Scientist: The target is SKA complex subunit 1, from placental mammals, and the binder is a 77-residue minibinder. How does the starting design sit?

Target sequence: MASDLEQLCSHVNEKIGNIKKTLSLRNCGQEPTLKTILNKIGDEIIVVNELLNKLELEIQYQEQTNSSLKYMKSRLTYCKINEVIKEINKAVISKYKILHQPKKSMNSVARNLYHRFIDEETKDTKGHYFIVEADIKEFTTLKVDKKFHMLLNILRHCRRLSEVRGGGLTRYVIT

Starting design: NAEEFRMLRRNMRFLRRGLRQLARILARIRRLLRQGMSRRNYRIIARGKRQIENIADGMEEILRILRQIYRELEAQQ

The two are predicted to dock like this:
């Protein structure tokens, strides 16, 4: 998202620079060469127009996203945020307690969870604590609904967790 | 953040105005080339070239300002 706006600005800047560079070429004022230069500048102007349309849409998208985040933050109380963080930490502790307990002490439920946790690990989550929606449902009383996902966006924005997607599964890495 | 987005939109309008001016000047120069290169047409084309350069410089400055405003938005986390 942030890189999209910066990339669009860079592309426009590059094309404006191309217009200036092409215009500065001197070719003794010969008509066919000058016509070619002007046609090249015309093509760059068409591309710049397309890039400005995209840039305008990106600015609108960024503004809408920012307003949505601001609204979500204003609706959540400090107490509610702390309660959700506490429940998320509870899920993390519960998951990794199972991963670190002796295998001979596991009942069938714990062994099934253990195998799921191992299957869910990826190269991007190695060395990090992470949970998935199923862990939140298993170990907490939180409902996984639209309100919960709004809160996760706020926590990600505040750099309290990261989102890693793969294989149709979203992983929440604790940071 | 409302102020920053207002500034972004204002600078976008300036970029669009600059682009329209470039297109008009270019179209005029192309028309003069089809008429042939007289002394008068050469002088008009030379003036048009300088106008395009000035507008392009202004658009580069507007892009710099727009990028700066966006970086300020990113910093407001």
């Amino acid at each position: 998202m942030a890189s999209d706006l910066e990339q669009l600005c860079s592309h426009v800047n590059e094309k404006i620079g191309n217009i200036k560079k092409t215009l500065s070429l001197r070719n003794c004022g010969q008509e066919p060469t000058l016509k070619t230069i002007l046609n090249k500048i015309g093509d760059e102007i068409i591309v710049v127009n397309e890039l400005l349309n995209k840039l305008e849409l990106e600015i609108q998208y960024q503004e809408q996203t920012n307003s949505s985040l601001k609204y979500m933050k204003s609706r959540l109380t400090y107490c509610k945020i702390n309660e959700v963080i506490k429940e998320i930490n509870k899920a993390v502790i519960s998951k990794y307690k199972i991963l670190h307990q002796p295998k001979k002490s596991m009942n069938s439920v714990a062994r099934n969870l253990y195998h799921r946790f191992i299957d869910e690990e990826t190269k991007d989550t190695k060395g990090h604590y992470f949970i998935v929606e199923a862990d939140i449902k298993e170990f907490t009383t939180l409902k996984v609904d639209k309100k919960f996902h709004m809160l996760l966006n706020i926590l990600r924005h505040c750099r309290r967790l990261s989102e890693v997607r793969g294989g149709g599964l979203t992983r929440y890495v604790i940071t | 953040n409302a102020e920053e987005f207002r500034m972004l939109r204002r600078n976008m309008r300036f970029l669009r105005r600059g682009l329209r001016q470039l297109a008009r000047i270019l179209a005029r120069i192309r028309r003069l080339l089809r008429q042939g290169m007289s002394r008068r047409n050469y002088r008009i084309i030379a003036r048009g070239k300088r106008q395009i350069e000035n507008i392009a410089d202004g658009m580069e400055e507007i892009l710099r300002i727009l990028r700066q405003i966006y970086r300020e938005l990113e910093a407001q986390q």

Colleague: All the structures and binding effects here are computed, and none is measured. The binder lays two helices against a helical surface of the target. Its first helix follows the target from Asn66 back to Leu34, covering hydrophobic residues such as Ile59, Leu52 and Leu38. Its second runs from the target's Leu34 past Leu23 and Ile16 to Leu5. Salt bridges tie the binder to the target's Glu6, Lys20, Glu56 and Glu63.

Scientist: What does the replacement R16L do?

Colleague: The mutant is predicted to bind far worse. Binder Arg16, on the first helix, forms a salt bridge with the target's Glu56 and a hydrogen bond with Asn53. Leucine can make neither, and the mutant has no reliable docked position. I infer that this polar patch needs a polar partner. The starting design remains the running best.

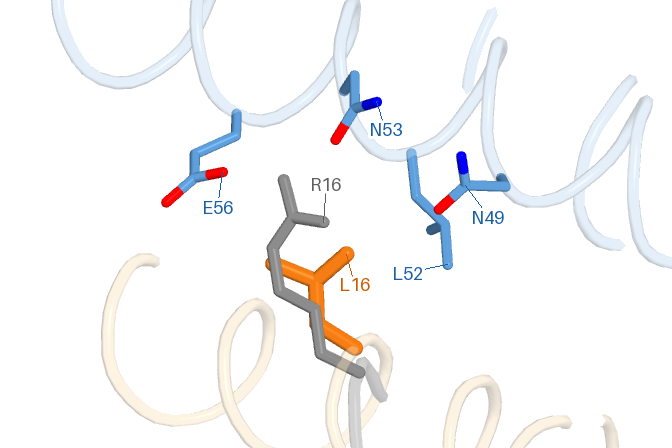
R16L is shown with the old side chain in gray, the new one in orange, and target residues Asn49, Leu52, Asn53 and Glu56 in blue. In every panel, a dashed line is a polar contact in that particular model; the text follows the consensus of the predictions, so the two can differ.

Scientist: How about L15R, L26Y and L33V together?

Colleague: That mutant ranks far worse, and we drop it. These first-helix leucines cover hydrophobic target residues: Leu15 meets Leu52, Leu26 meets Leu38 and Ile41, and Leu33 meets Leu34 and Leu38. Added charge, a bulky ring or a shorter side chain could each spoil the fit, but the placement is too uncertain to say which does.

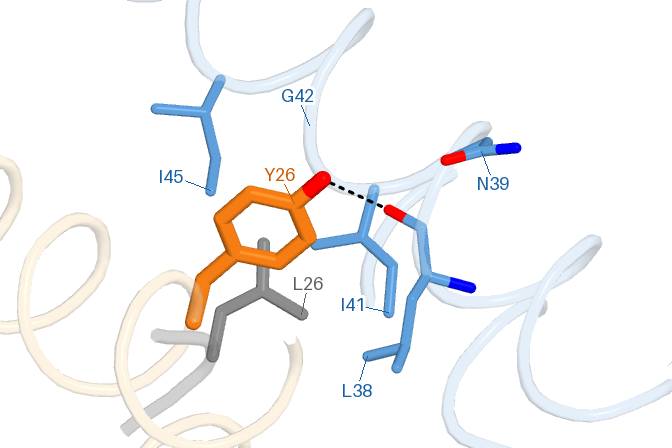
L26Y is shown beside target residues Leu38, Asn39, Ile41, Gly42 and Ile45.

Scientist: And Y70D, on the second helix?

Colleague: It is predicted to bind better and becomes the running best. Binder Tyr70 rests against the target's Leu5 and Gln62. Aspartate still touches Leu5 and adds a hydrogen bond to Ser3. Nearby, binder Leu63 and Leu66 gain contact with the target's Cys9, and binder Arg67 fits closer against Glu6. The smaller side chain may let the helix settle in, apparently outweighing the negative charge it brings near Glu6.

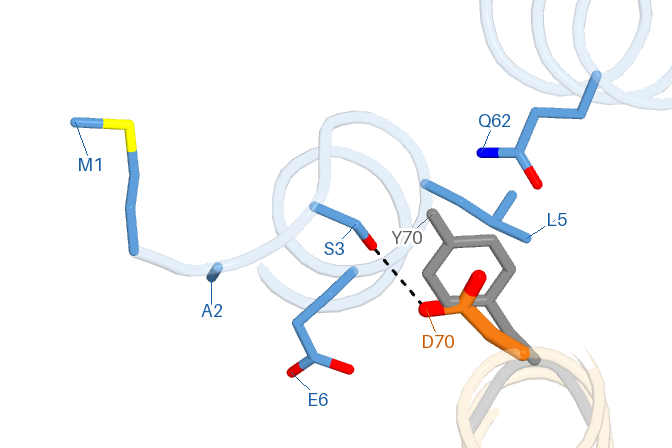
Y70D is shown with target residues including Ser3, Leu5, Glu6 and Gln62.

Scientist: With Asp70 in place, what comes of F5L, E60G and R67A?

Colleague: Predicted binding is much weaker, so the running best stands. Binder Phe5, early in the first helix, lies against the target's Gln62, Glu63 and Asn66. On the second helix, Glu60 pairs with the target's Lys20, and Arg67 pairs with Glu6 and hydrogen-bonds to Ser10. The replacements remove the ring and those charges, and glycine tends to loosen a helix. No dependable complex emerges, and the causes can't be separated.

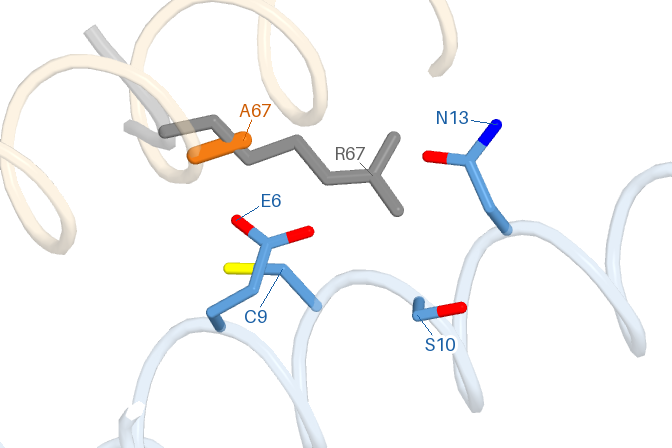
R67A is shown near target Glu6, Cys9, Ser10 and Asn13, with the mutant laid onto the earlier design's pose.

Scientist: What about F5R, K49L and R67N?

Colleague: This mutant scores far below the running best and is set aside. Binder Lys49, on the second helix, touches the target's Leu23, which leucine could plausibly do too. But arginine lacks Phe5's aromatic ring, and asparagine lacks Arg67's reach and charge toward the target's Glu6. Those are suspects only, since the binder finds no convincing position.

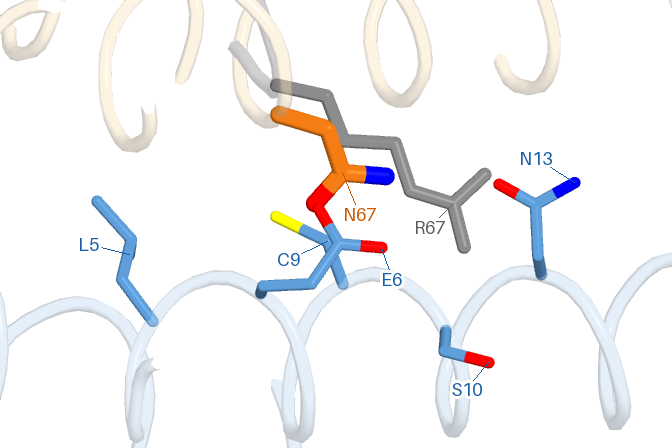
R67N is shown near target Leu5, Glu6, Cys9, Ser10 and Asn13, with the mutant superimposed on the earlier design's pose.

Scientist: What does L8F do by itself?

Colleague: It is expected to reduce affinity greatly, so we keep leucine. In the running best, binder Leu8 on the first helix nestles against the target's Leu5 and Ile59. Phenylalanine is also hydrophobic, yet the docking becomes unreliable. My inference is that the space can't accommodate a broad, rigid ring.

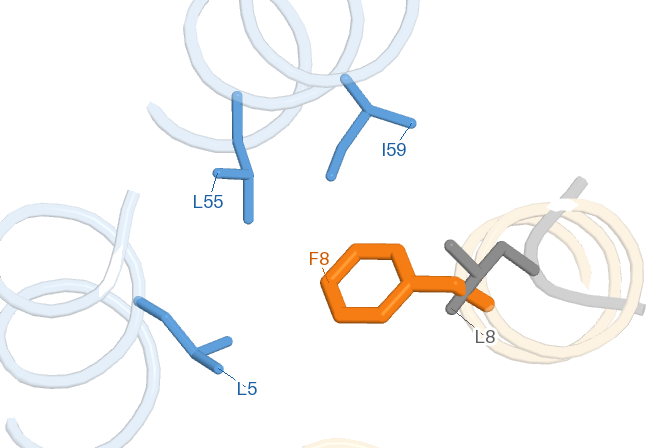
L8F is shown among target residues Leu5, Leu55 and Ile59.

Scientist: And E53A?

Colleague: It ranks about the same, and the running best is unchanged. Binder Glu53, on the second helix, only grazes the target's Leu23, as does alanine. The acidic group seems to contribute little here.

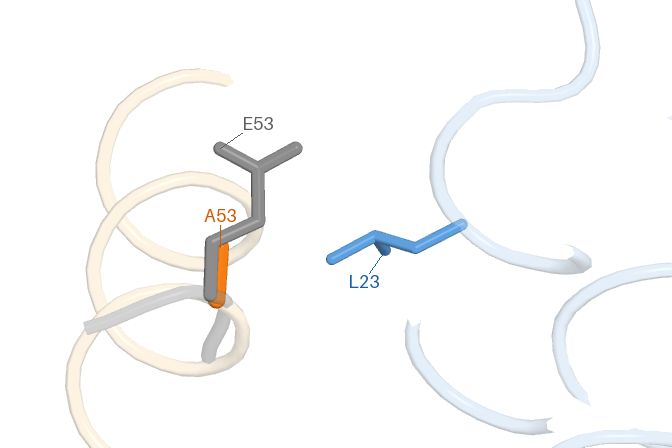
E53A is shown next to target Leu23.

Scientist: How does the mutant with L19N, R30I and E74Q fare?

Colleague: It scores above the running best and takes its place, with all three replacements carried forward. On the first helix, binder Leu19 touches the target's Ile45, Val48, Asn49 and Leu52. Asparagine keeps the Val48 contact and hydrogen-bonds to the backbone of Ile45. Binder Arg30 hydrogen-bonds to the target's Asn39 and the backbone of Leu38, whereas isoleucine makes hydrophobic contact with Leu38. On the second helix, Glu74 loses its hydrogen bond to the target's Ser3 on becoming glutamine, which just brushes Ser3 and Gln62.

Scientist: Which replacement deserves the credit?

Colleague: None is isolated. Binder Leu22 also gains contact with the target's Ile45, and Arg16 nestles against Asn53, so the first helix may be seated more snugly overall.

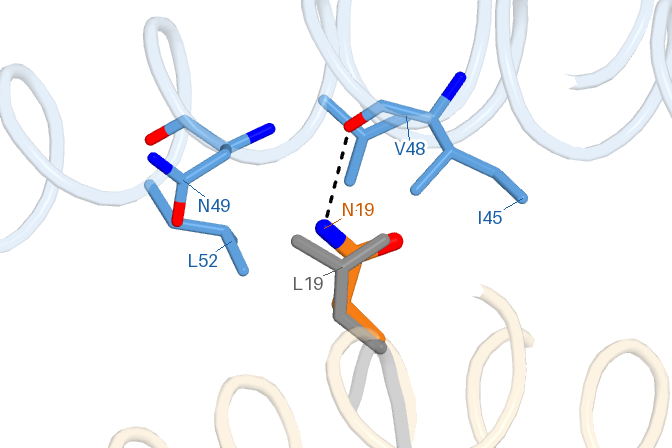
L19N is shown with target residues Ile45, Val48, Asn49 and Leu52.

Scientist: From there, what do F5Y, K49A and L73Q do?

Colleague: Predicted binding is essentially unchanged, and they aren't adopted. Binder Tyr5 keeps Phe5's contacts and adds a hydrogen bond to the backbone of the target's Gln62. Binder Ala49 meets the target's Arg26 in place of Leu23, and binder Glu53 forms a salt bridge with that arginine. Binder position 73, previously without a steady partner, skims the target's Gln62, while binder Leu8 loses the target's Leu5. The gains and losses may cancel.

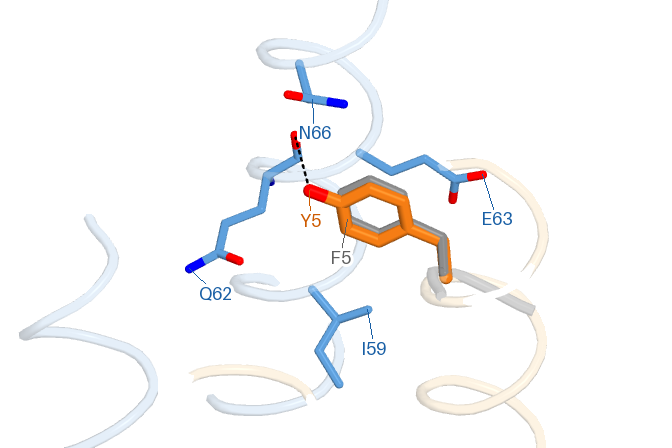
F5Y is shown beside target residues Ile59, Gln62, Glu63 and Asn66.

Scientist: What about F5N, M12V and R67L?

Colleague: The mutant is predicted to bind much worse and is discarded. Binder Asn5 retains only the target's Glu63. Binder Met12, on the first helix, spans the target's Leu52, Leu55, Glu56 and Ile59, but the shorter valine reaches only Leu55. Binder Leu67 still touches the target's Glu6 and Cys9, without the salt bridge. Contacts also slip at binder Leu8, Arg16 and Leu33, suggesting a general loosening that this mutant can't pin on any one replacement.

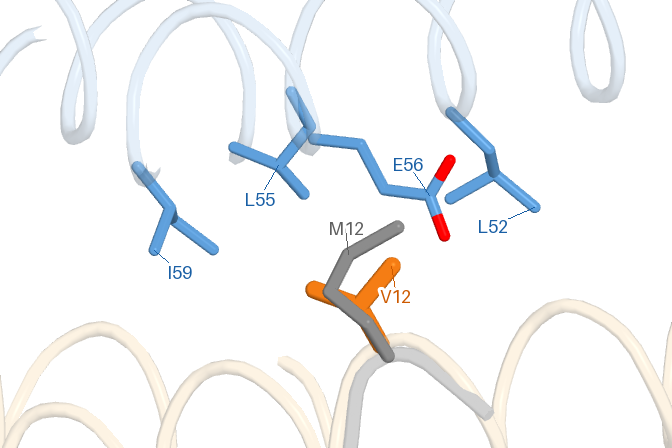
M12V is shown with target residues Leu52, Leu55, Glu56 and Ile59.

Scientist: And L8V, R9G and D57Q?

Colleague: Together they are expected to reduce affinity sharply, and the running best holds. Valine shortens binder Leu8's reach toward the target's Leu5 and Ile59. Glycine removes neighboring Arg9's salt bridge to the target's Glu63, and glutamine removes second-helix Asp57's salt bridge to Lys20. Any of these could matter, and there is no trustworthy arrangement to inspect.

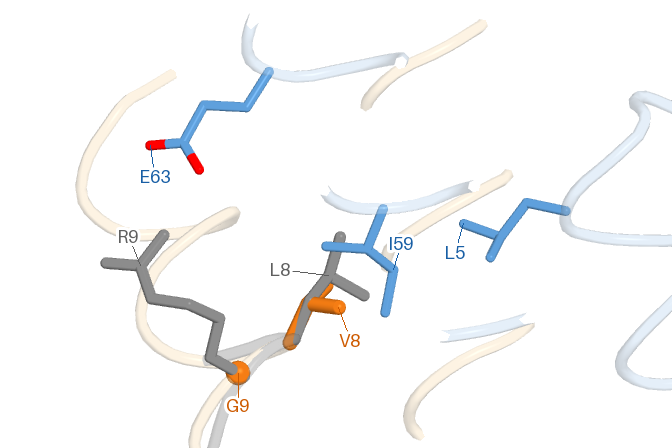
L8V and R9G are shown near target Leu5, Ile59 and Glu63, with the mutant laid onto the earlier design's pose.

Scientist: How do L66M, D70N and L73I turn out?

Colleague: They rank far worse, so none is kept. On the second helix, binder Leu66 touches the target's Cys9, Asp70 bonds to Ser3, and Leu73 has no regular partner. These replacements look mild, and asparagine would even remove the repulsion with the target's Glu6. Still, the binder's position becomes uncertain, and the contacts don't explain why.

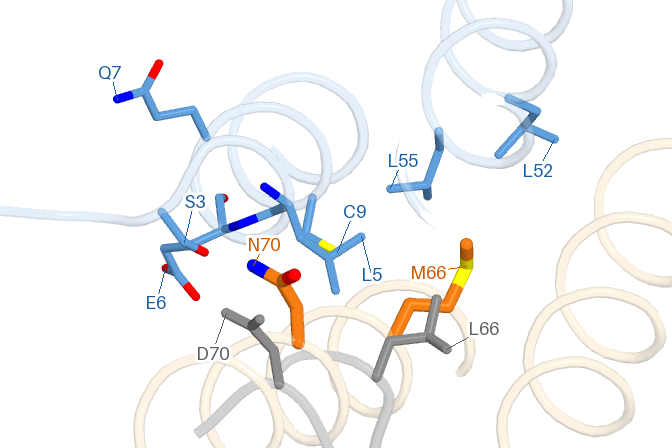
D70N and L66M are shown near target residues including Ser3, Leu5, Glu6 and Cys9, with the mutant superimposed on the earlier design's pose.

Scientist: What happens with L8M, I52M and Q77S?

Colleague: The mutant scores level with the running best, which stays. Binder Met8 keeps the target's Leu5 and Ile59, binder Met52 on the second helix keeps Leu23, and the binder's terminal residue has no lasting target contact either way. Methionine is long and flexible, which may let it fit position 8 where phenylalanine seems not to.

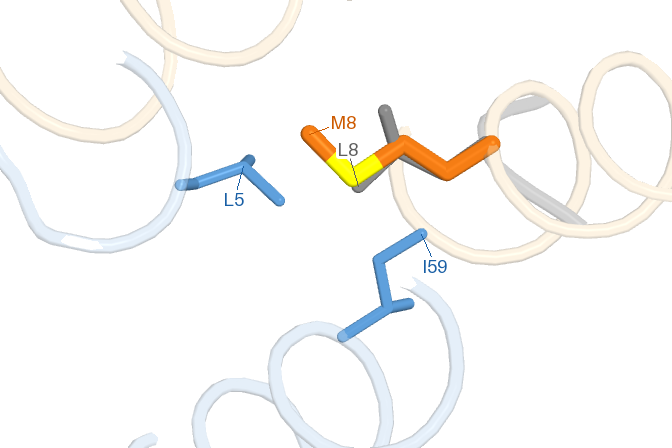
L8M is shown with target residues Leu5 and Ile59.

Scientist: What about F5N alone?

Colleague: Predicted binding is far weaker, so Phe5 stays. Asparagine holds the target's Glu63 but loses Gln62 and Asn66. Further along, binder Leu8 loses the target's Leu5, Arg16 loses Leu52, and Leu33 loses Leu38. Since tyrosine is tolerated, I infer that a ring here helps seat the whole first helix. F5N could suffice to explain the earlier drop with M12V and R67L, leaving their own effects unknown.

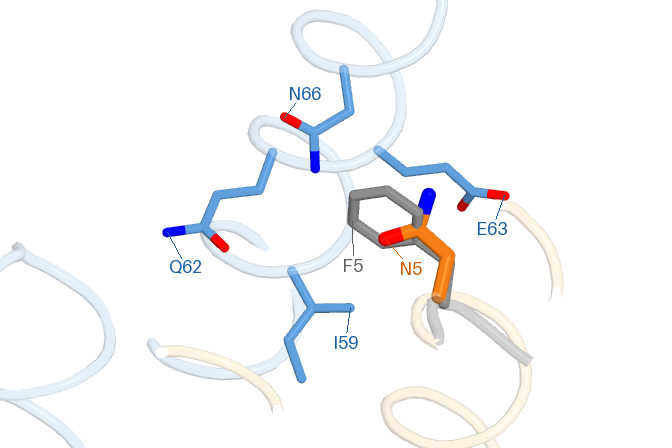
F5N is shown beside target residues Ile59, Gln62, Glu63 and Asn66.

Scientist: And L33K?

Colleague: It is predicted to bind about as well, and isn't carried forward. Binder Leu33, at the far end of the first helix, touches the target's Leu34 and Leu38. Lysine keeps only Leu34, perhaps using its carbon chain while its charge stays in water.

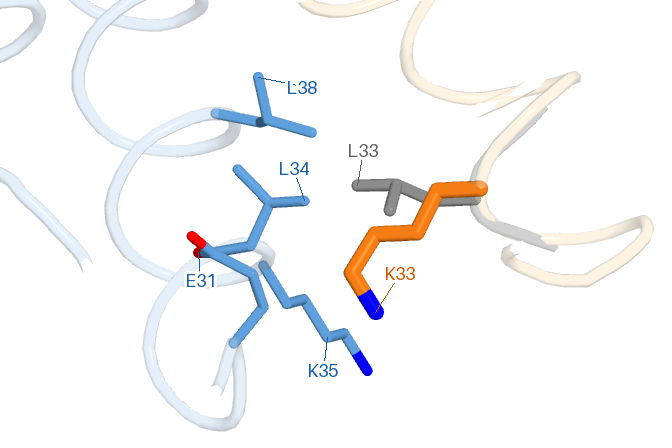
L33K is shown with target residues Glu31, Leu34, Lys35 and Leu38.

Scientist: Which design is best overall?

Colleague: The one carrying L19N, R30I, Y70D and E74Q. It ranks far better than the start, and its interface is predicted with confidence.

Final design: NAEEFRMLRRNMRFLRRGNRQLARILARIIRLLRQGMSRRNYRIIARGKRQIENIADGMEEILRILRQIDRELQAQQ

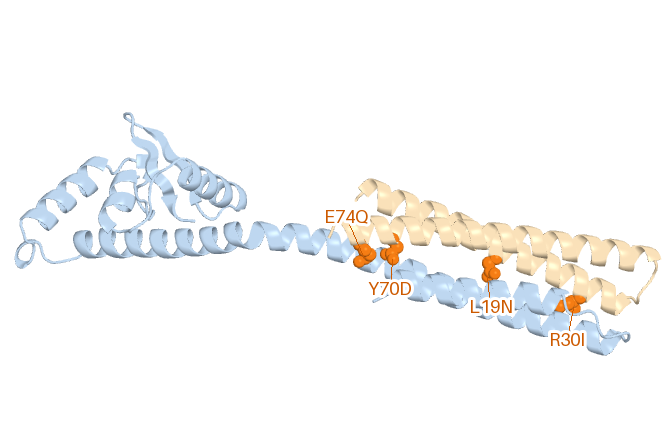
The whole final complex is shown with the target in pale blue, the binder in pale orange, and side chains that differ from the start as orange spheres.

Scientist: So what does this target want from a binder?

Colleague: The predictions favor an aromatic ring at binder position 5, leucine or methionine at 8, and arginine at 16, facing the target's Asn53 and Glu56. They favor aspartate over tyrosine at 70, near the target's Ser3, and Asn19, Ile30 and Gln74 as a set.

The modelled interface also rests on hydrophobic side chains at binder positions 12, 15, 26 and 63, and on salt bridges from Arg9, Asp57, Glu60 and Arg67, though none of these is tested alone. Binder positions 33, 49, 52 and 53 tolerate some change. The predictions argue against asparagine at 5, phenylalanine at 8, leucine at 16, and combinations that strip away the charged partners of the target's Glu6, Lys20 or Glu63.